Designing a minibinder against an IrrE N-terminal-like domain

The target is an IrrE N-terminal-like domain-containing protein from Acidobacteriota.

Target sequence: MFSDPLVTKLADFVRSVGIGVEACSIDWKSRFPGLDIRQGAVLVDESRLLHPGNILHEAGHIAVHDPVRRCEPKFSPTKGEEMSALAWSYAAAMHLGLGAELVFYPGSFTGWATALVENFVEGRYLGVPLLQRYGMAVEPRLAAERGVQPFPHMLRWVR

Starting binder: MKTKEELKEEIEKLIEKLEKKGEFDHAEFVSSFYDMAKEIESDPYLVDLYKLIQSMPELKKLLEE

Backbone model:
């Protein structure tokens, strides 16, 4: 149970697509303040959480990761998976009716947050090619031909 | 309009310039998208990456050198 309505909304969405979210204390060095990934689930320590949008980023990593390796003890995403998780988190924010700044917040991506927002708003969806390879989304230039709604609409949320 | 080969060459030179300037976080970020573009061999994706680079004034200047 989370006290912040925003954290609850994000966690409820992530659970709705089939990814576990566990509230717990995180007293070790983790992937982000108040966040880690364990055996295919997102761990959340709300008292240490600095950027709630990173819940979507961690979920995106789980969603695009090789399903055979998803529950391995050590989580080591590839560069392609990193970029796919970026696009996934944006699609999740849009699906929830939240702003792109939730996942592309100031100071994120070594200062590229503003450029990422601008390019995604203009339809340059970096990171989508792997989502498309996994059957999770189709970029706008191909969507009409395939008879589906284009990214940021997701055809499926988990690889 | 630039050819695919011209775009690839310019992006590769940009990554090299960023590394020479010690901008390793930026170089890694650009190279991550560029590695994806090479893997999937998607011309439209390569063009999208080039436009992203141009949307950052600092990177656009290096690109044009």
């Amino acid at each position: 149970m989370f006290s912040d309505p925003l954290v609850t909304k994000l966690a409820d969405f992530v659970r709705s697509v089939g990814i576990g979210v566990e509230a717990c204390s995180i007293d070790w060095k983790s992937r982000f303040p108040g966040l880690d990934i364990r055996q295919g689930a997102v761990l959340v320590d709300e008292s240490r959480l600095l950027h709630p949008g990173n819940i979507l980023h961690e979920a995106g990593h789980i969603a695009v990761h090789d399903p055979v390796r998803r529950c391995e003890p050590k989580f080591s995403p590839t560069k392609g998976e990193e970029m796919s998780a970026l696009a996934w988190s944006y699609a999740a924010a849009m699906h929830l009716g939240l702003g792109a700044e939730l996942v592309f917040y100031p100071g994120s991506f070594t200062g590229w947050a503003t450029a990422l927002v601008e390019n995604f708003v203009e339809g340059r969806y970096l990171g989508v090619p792997l989502l498309q390879r996994y059957g999770m989304a189709v970029e706008p230039r191909l969507a009409a031909e395939r008879g589906v709604q284009p990214f940021p609409h997701m055809l499926r949320w988990v690889r | 309009m630039k050819t695919k080969e011209e775009l690839k060459e310019e992006i590769e030179k940009l990554i090299e310039k960023l590394e020479k300037k010690g901008e390793f976080d930026h170089a890694e970020f650009v190279s991550s998208f560029y590695d994806m573009a090479k893997e999937i061999e998607s011309d439209p994706y390569l063009v999208d990456l080039y436009k992203l680079i141009q949307s950052m004034p600092e990177l656009k200047k290096l690109l044009e050198e």

Every structure and outcome here is a computed prediction, with no binding measurements behind it.

1. What does S32D do in the binder's helix 2? Result: The mutant scores below the starting design. Serine rests against target K79 and M83, while aspartate touches only K79 and forms no salt bridge with it. A negative charge may sit poorly beside the nonpolar methionine.

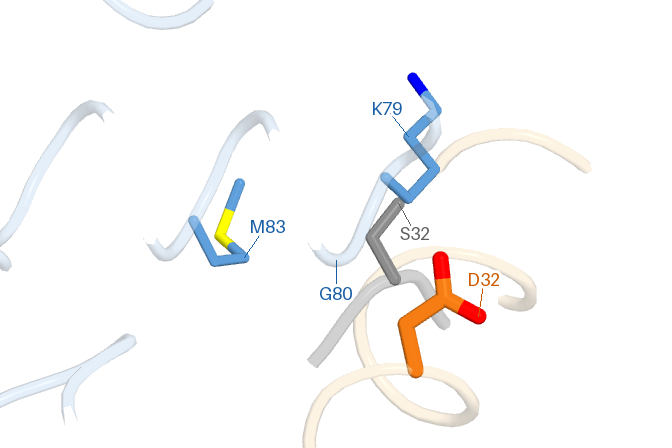
S32D near target K79, G80 and M83, with the old side chain gray, the new one orange and target residues blue. Dashes in these pictures mark polar contacts in a single prediction; the discussion ignores those that don't recur across predictions.

2. How does H26E, earlier in helix 2, fare? Result: It is a predicted loss. Histidine lies against target T110 and W112 and hydrogen bonds to the T110 backbone. The mutant cannot be placed reliably, so its contacts are unknown, but glutamate plausibly makes a poor substitute for a ring beside tryptophan.

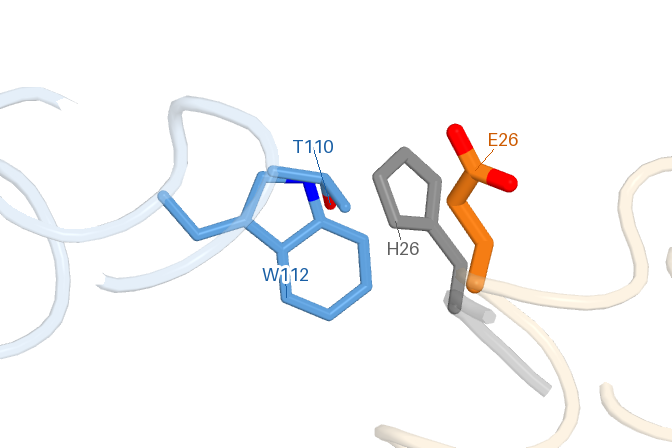
H26E beside target T110 and W112.

3. What follows from V30Y, one turn along? Result: The mutant is expected to be a far weaker binder. Valine sits against target W112, and with tyrosine the modelled arrangement becomes uncertain. The large ring may not fit there.

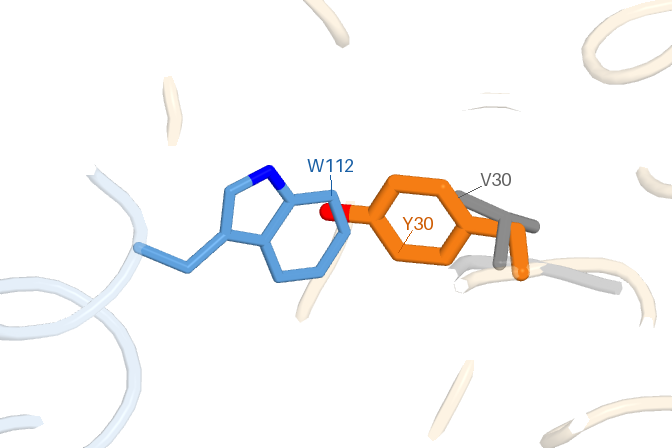
V30Y near target W112, with the mutant laid onto the earlier design's pose.

4. What about M36V, later in helix 2? Result: This is a large predicted gain, and the mutant becomes the working design. Methionine reaches target G80, M83, G127, P129 and L130, whereas valine touches only L130. The lost contacts do not explain the gain, though a compact, less flexible side chain may let the helix settle more comfortably.

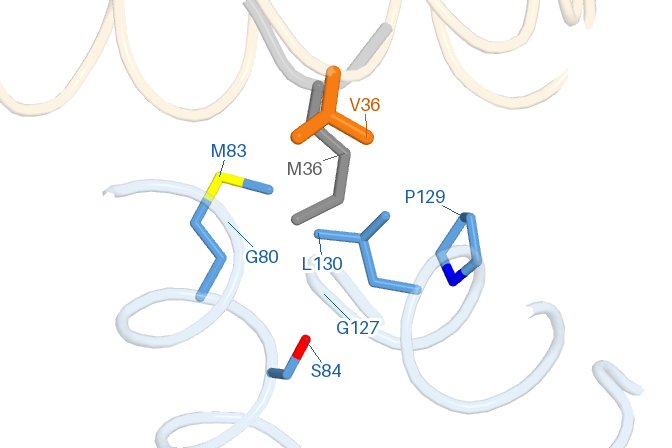
M36V among target G80, M83, G127, P129 and L130.

5. How do E28Q in helix 2 and I40W in the following loop fare together? Result: The pair scores far below the working design. Binder position 28 loses its faint contact with target K79. Tryptophan extends isoleucine's contact with target P129 to L130 and R133, while binder V36 loses L130 and binder E39 stops packing against R133. The ring may displace its neighbors, but neither replacement is tested alone.

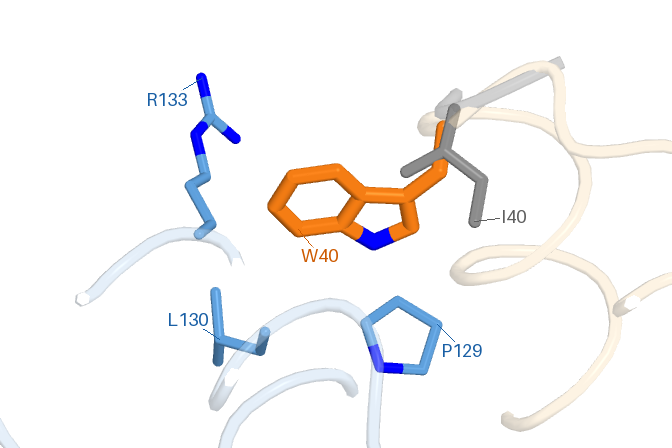
I40W beside target P129, L130 and R133.

6. What happens with H26Q in helix 2 plus Y45Q in helix 3? Result: The mutant is expected to be a weaker binder. Q26 keeps the hydrogen bond and packing that histidine now has with target W112. Q45 keeps tyrosine's contacts with target L126 and P129 and adds a hydrogen bond to the G127 backbone. These contacts offer no clear cause for the loss.

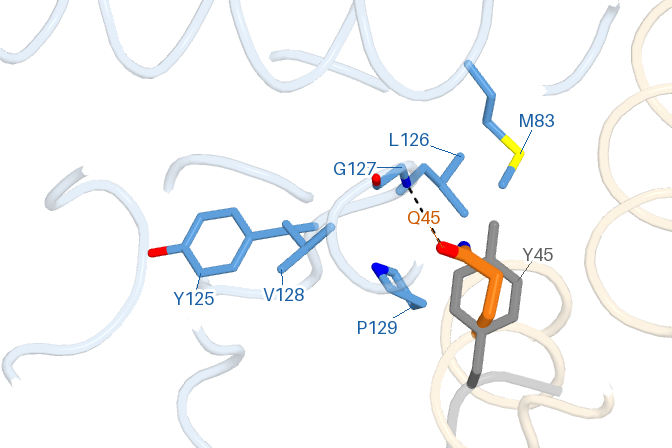
Y45Q near target L126, G127 and P129.

7. What is the effect of P44G in helix 3? Result: It scores above the working design and is carried forward. Proline leans on target R141, while glycine hydrogen bonds to it through the backbone. Binder Y45 also gains a bond to the target G127 backbone. Removing the rigid ring may let this part of the helix adjust to the target.

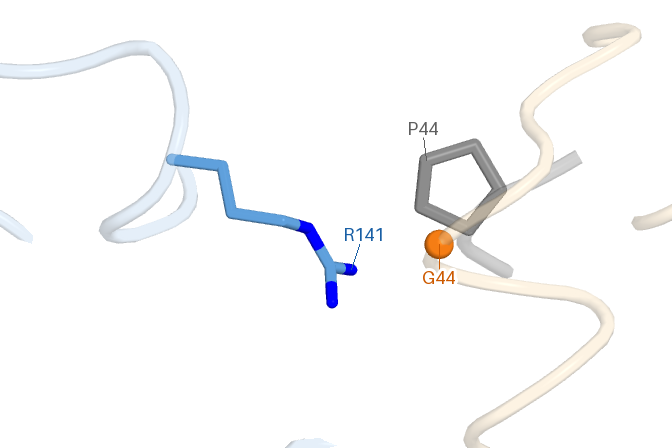
P44G beside target R141.

8. What does S32G do in helix 2? Result: The prediction is essentially unchanged, so the working design stays. Glycine only grazes target K79 and M83, which serine packs against. Those contacts seem dispensable, suggesting that the loss with S32D comes from adding aspartate rather than removing serine.

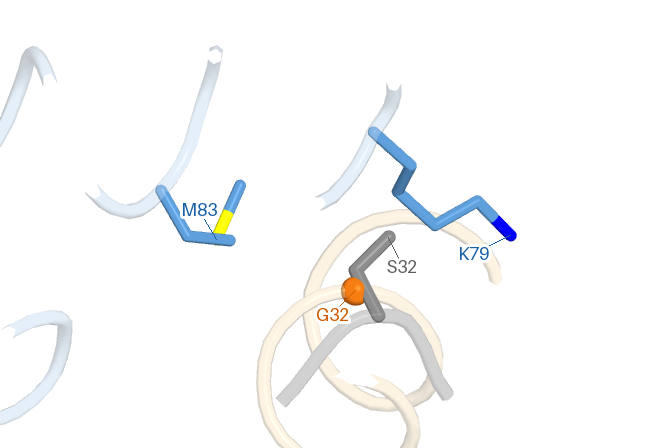
S32G near target K79 and M83.

9. How does S32G fare alongside Y45Q? Result: The pair is a predicted gain and becomes the working design. G32 again makes little contact. Q45 leaves tyrosine's partners, target L126, G127 and P129, to hydrogen bond with target Q132 and rest against E139, a polar setting that suits an amide. Since S32G alone is neutral, Y45Q probably supplies the gain, though it may need G32. This also casts suspicion on H26Q in mutant 6, although that mutant still has S32 and P44.

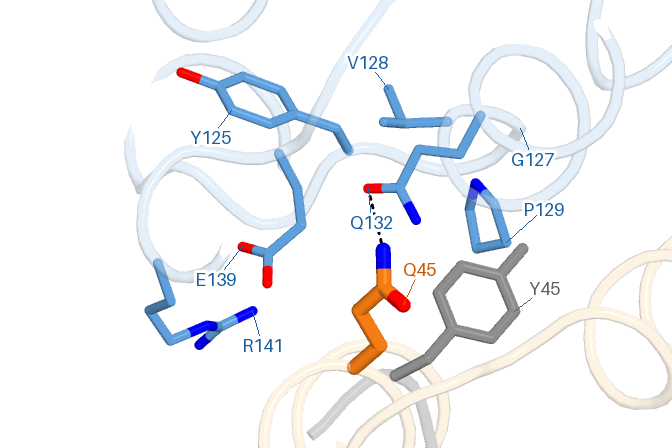
Y45Q near target G127, P129, Q132 and E139.

10. What comes of D35V in helix 2? Result: The mutant scores about level with the working design and is not kept. Aspartate touches target G80 and hydrogen bonds to its backbone, while valine lies against target K79 instead. The bond appears unnecessary, or the new packing makes up for it.

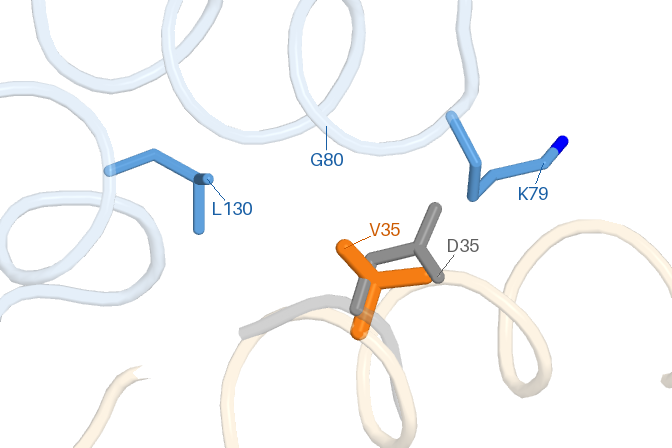
D35V near target K79 and G80.

11. How about E28W, also in helix 2? Result: Predicted binding is weaker. Glutamate forms a salt bridge with target K79 in the working design. Tryptophan gives this up while touching target K79, E82 and M83. Its bulk may suit this largely charged patch poorly, despite the wider contact.

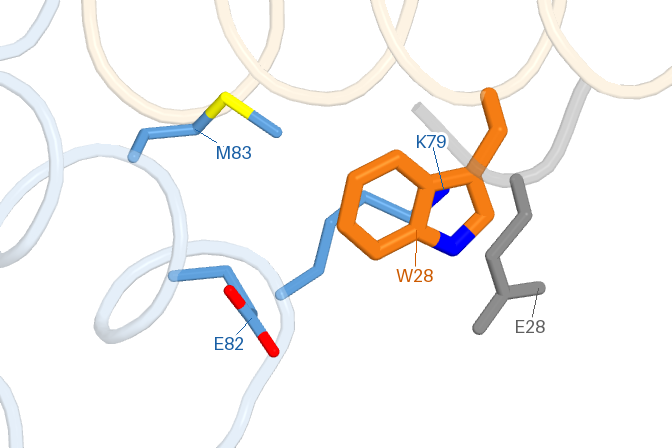
E28W beside target K79, E82 and M83.

12. What does L49V do in helix 3? Result: It scores below the working design. Both side chains only brush target L126, so direct contacts do not explain the loss. Valine is shorter and less suited to helices, and may support the binder's own fold less well.

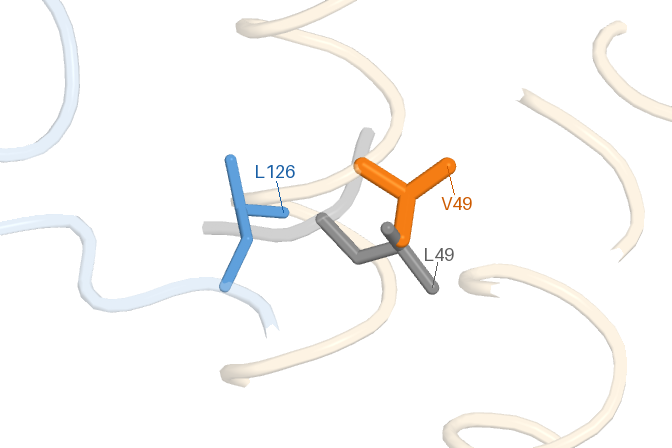
L49V near target L126.

13. What happens when helix 2 carries both E28D and D35W? Result: The outcome is a predicted loss. D28 keeps the salt bridge to target K79 but loses glutamate's packing against it. W35 gives up the bond to target G80 and finds no lasting partner. D35V loses that bond harmlessly, so the tryptophan's bulk or the shorter acid is a likelier cause.

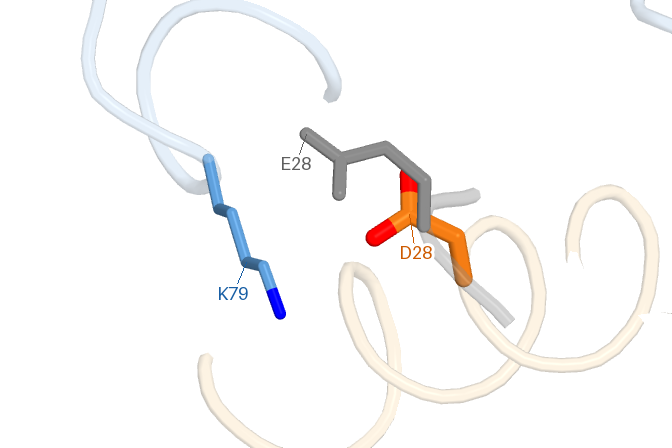
E28D beside target K79.

14. How do E39D in helix 2 and Q45F in helix 3 fare together? Result: This mutant is expected to bind more weakly. E39 packs against target P129, L130 and R133 and forms a salt bridge with R133, which the shorter aspartate hardly reaches. F45 touches target V128, P129 and E139 but cannot make glutamine's hydrogen bond to Q132. Either lost polar interaction could be responsible.

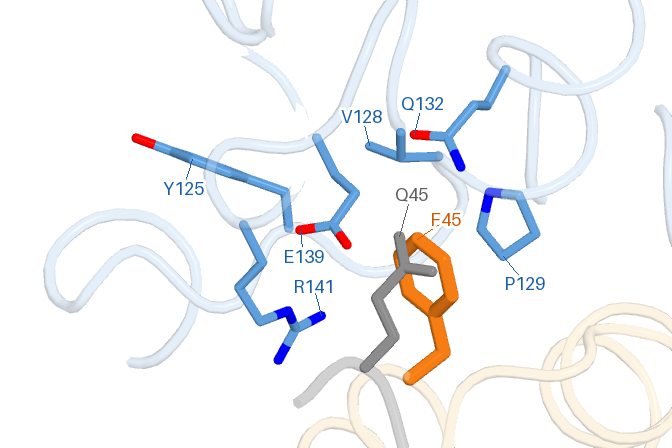
Q45F among target V128, P129, Q132 and E139.

15. What does the charge reversal E28K do in helix 2? Result: There is no appreciable predicted change, and E28 stays. Lysine still lies against target K79, without the salt bridge. That bridge therefore seems to matter little, and a long, flexible side chain may be enough here.

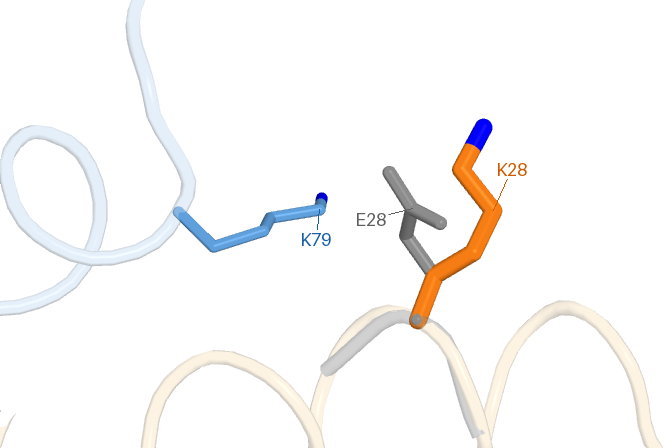
E28K beside target K79.

16. What is the effect of L59F in helix 4? Result: The mutant scores below the working design. Both side chains pack against target W112, but with phenylalanine present, binder H26 loses its packing on W112 and its bond to the target T110 backbone. The ring may disturb the fit around the tryptophan.

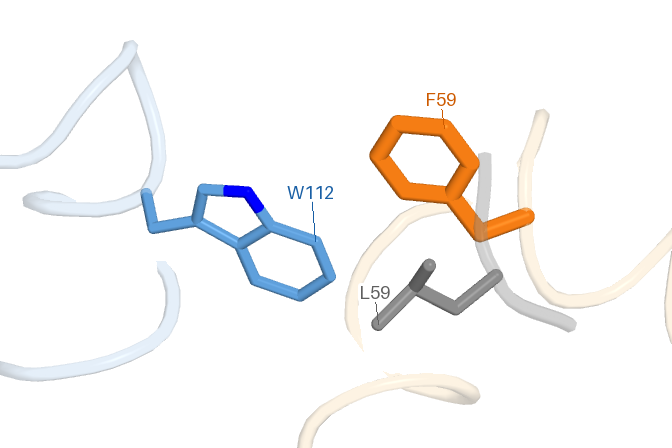
L59F beside target W112.

17. What about S55H in helix 3 with L59Y in helix 4? Result: Together they give a predicted loss. H55 keeps serine's hydrogen bond to target N119 and adds packing against A115, E118 and N119. Y59 still touches target W112, while binder H26 again stops packing on it. The resemblance to L59F points toward the ring at 59, without clearing H55.

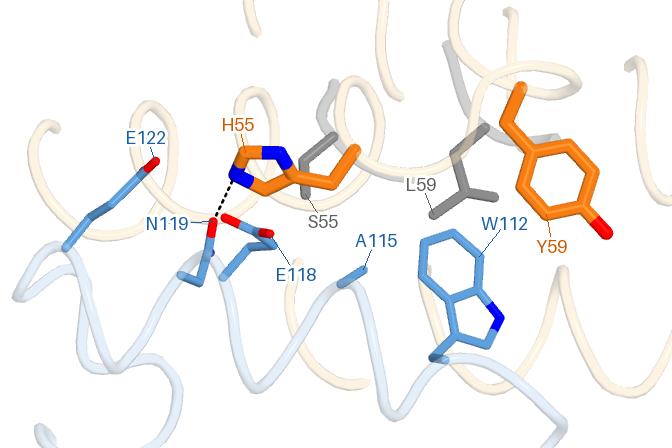
S55H and L59Y near target W112, A115, E118 and N119.

18. How does L52Y fare in helix 3? Result: It is expected to be a weaker binder. Tyrosine keeps leucine's contacts with target N119 and L126 and adds L116, while binder E58 stops packing against target W112. The larger, partly polar side chain may fit this mostly nonpolar spot less well.

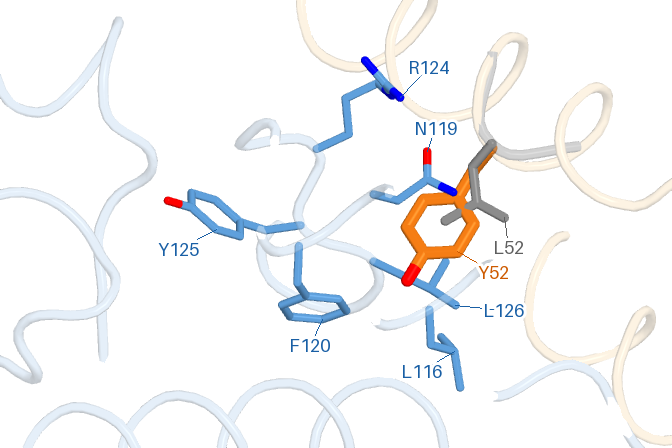
L52Y among target L116, N119 and L126.

19. What follows from D25S in helix 2 with Q45L in helix 3? Result: The pair is a large predicted loss. Binder position 25 only skims target T110 in either form. L45 abandons target Q132 and E139 for M83 and P129, and the binder shifts on the target. Leucine may favor that nonpolar patch at the expense of the earlier fit, though a role for D25S cannot be excluded.

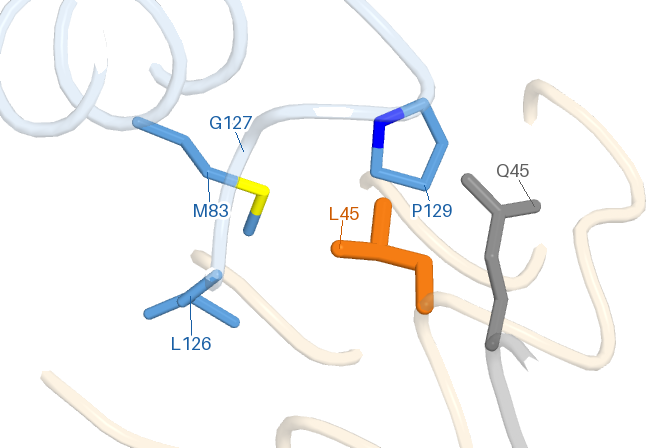
Q45L near target M83, L126 and P129, with the old binder laid onto the new pose.

The best design overall is mutant 9, carrying S32G, M36V, P44G and Y45Q. It scores far above the start, and its interface is predicted with confidence.

Final binder: MKTKEELKEEIEKLIEKLEKKGEFDHAEFVSGFYDVAKEIESDGQLVDLYKLIQSMPELKKLLEE

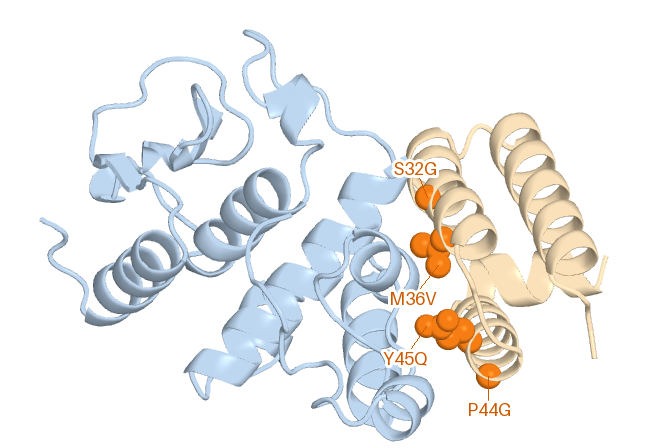
The final complex, with the target pale blue, the binder pale orange and side chains that differ from the start as orange spheres.

What does this target want from a binder? The predictions favor closely fitted side chains around target W112, with histidine at binder position 26, valine at 30 and leucine at 59. Binder F29 and F33 cover target M83 and L126, and L52 also meets L126, though the phenylalanines are never varied. Near target P129, compact valine is strongly favored over methionine at binder position 36. Leucine is preferred to valine at 49, despite little target contact.

Among the polar contacts, the predictions favor glutamine at binder position 45, facing target Q132, in a design with glycine at 44 and 32. Binder E39, D48 and S55 pair with target R133, R141 and N119 respectively, although their separate contributions are untested. Binder positions 28 and 35 tolerate lysine and valine respectively.

The predictions argue against acidic side chains at binder positions 26 and 32, and against large aromatic rings at 28, 30, 52 and 59. Tryptophan at 35 or 40 and leucine or phenylalanine at 45 are also suspect, though each appears only in a pair. On this surface, extra contacts from a bigger side chain repeatedly fail to improve predicted binding.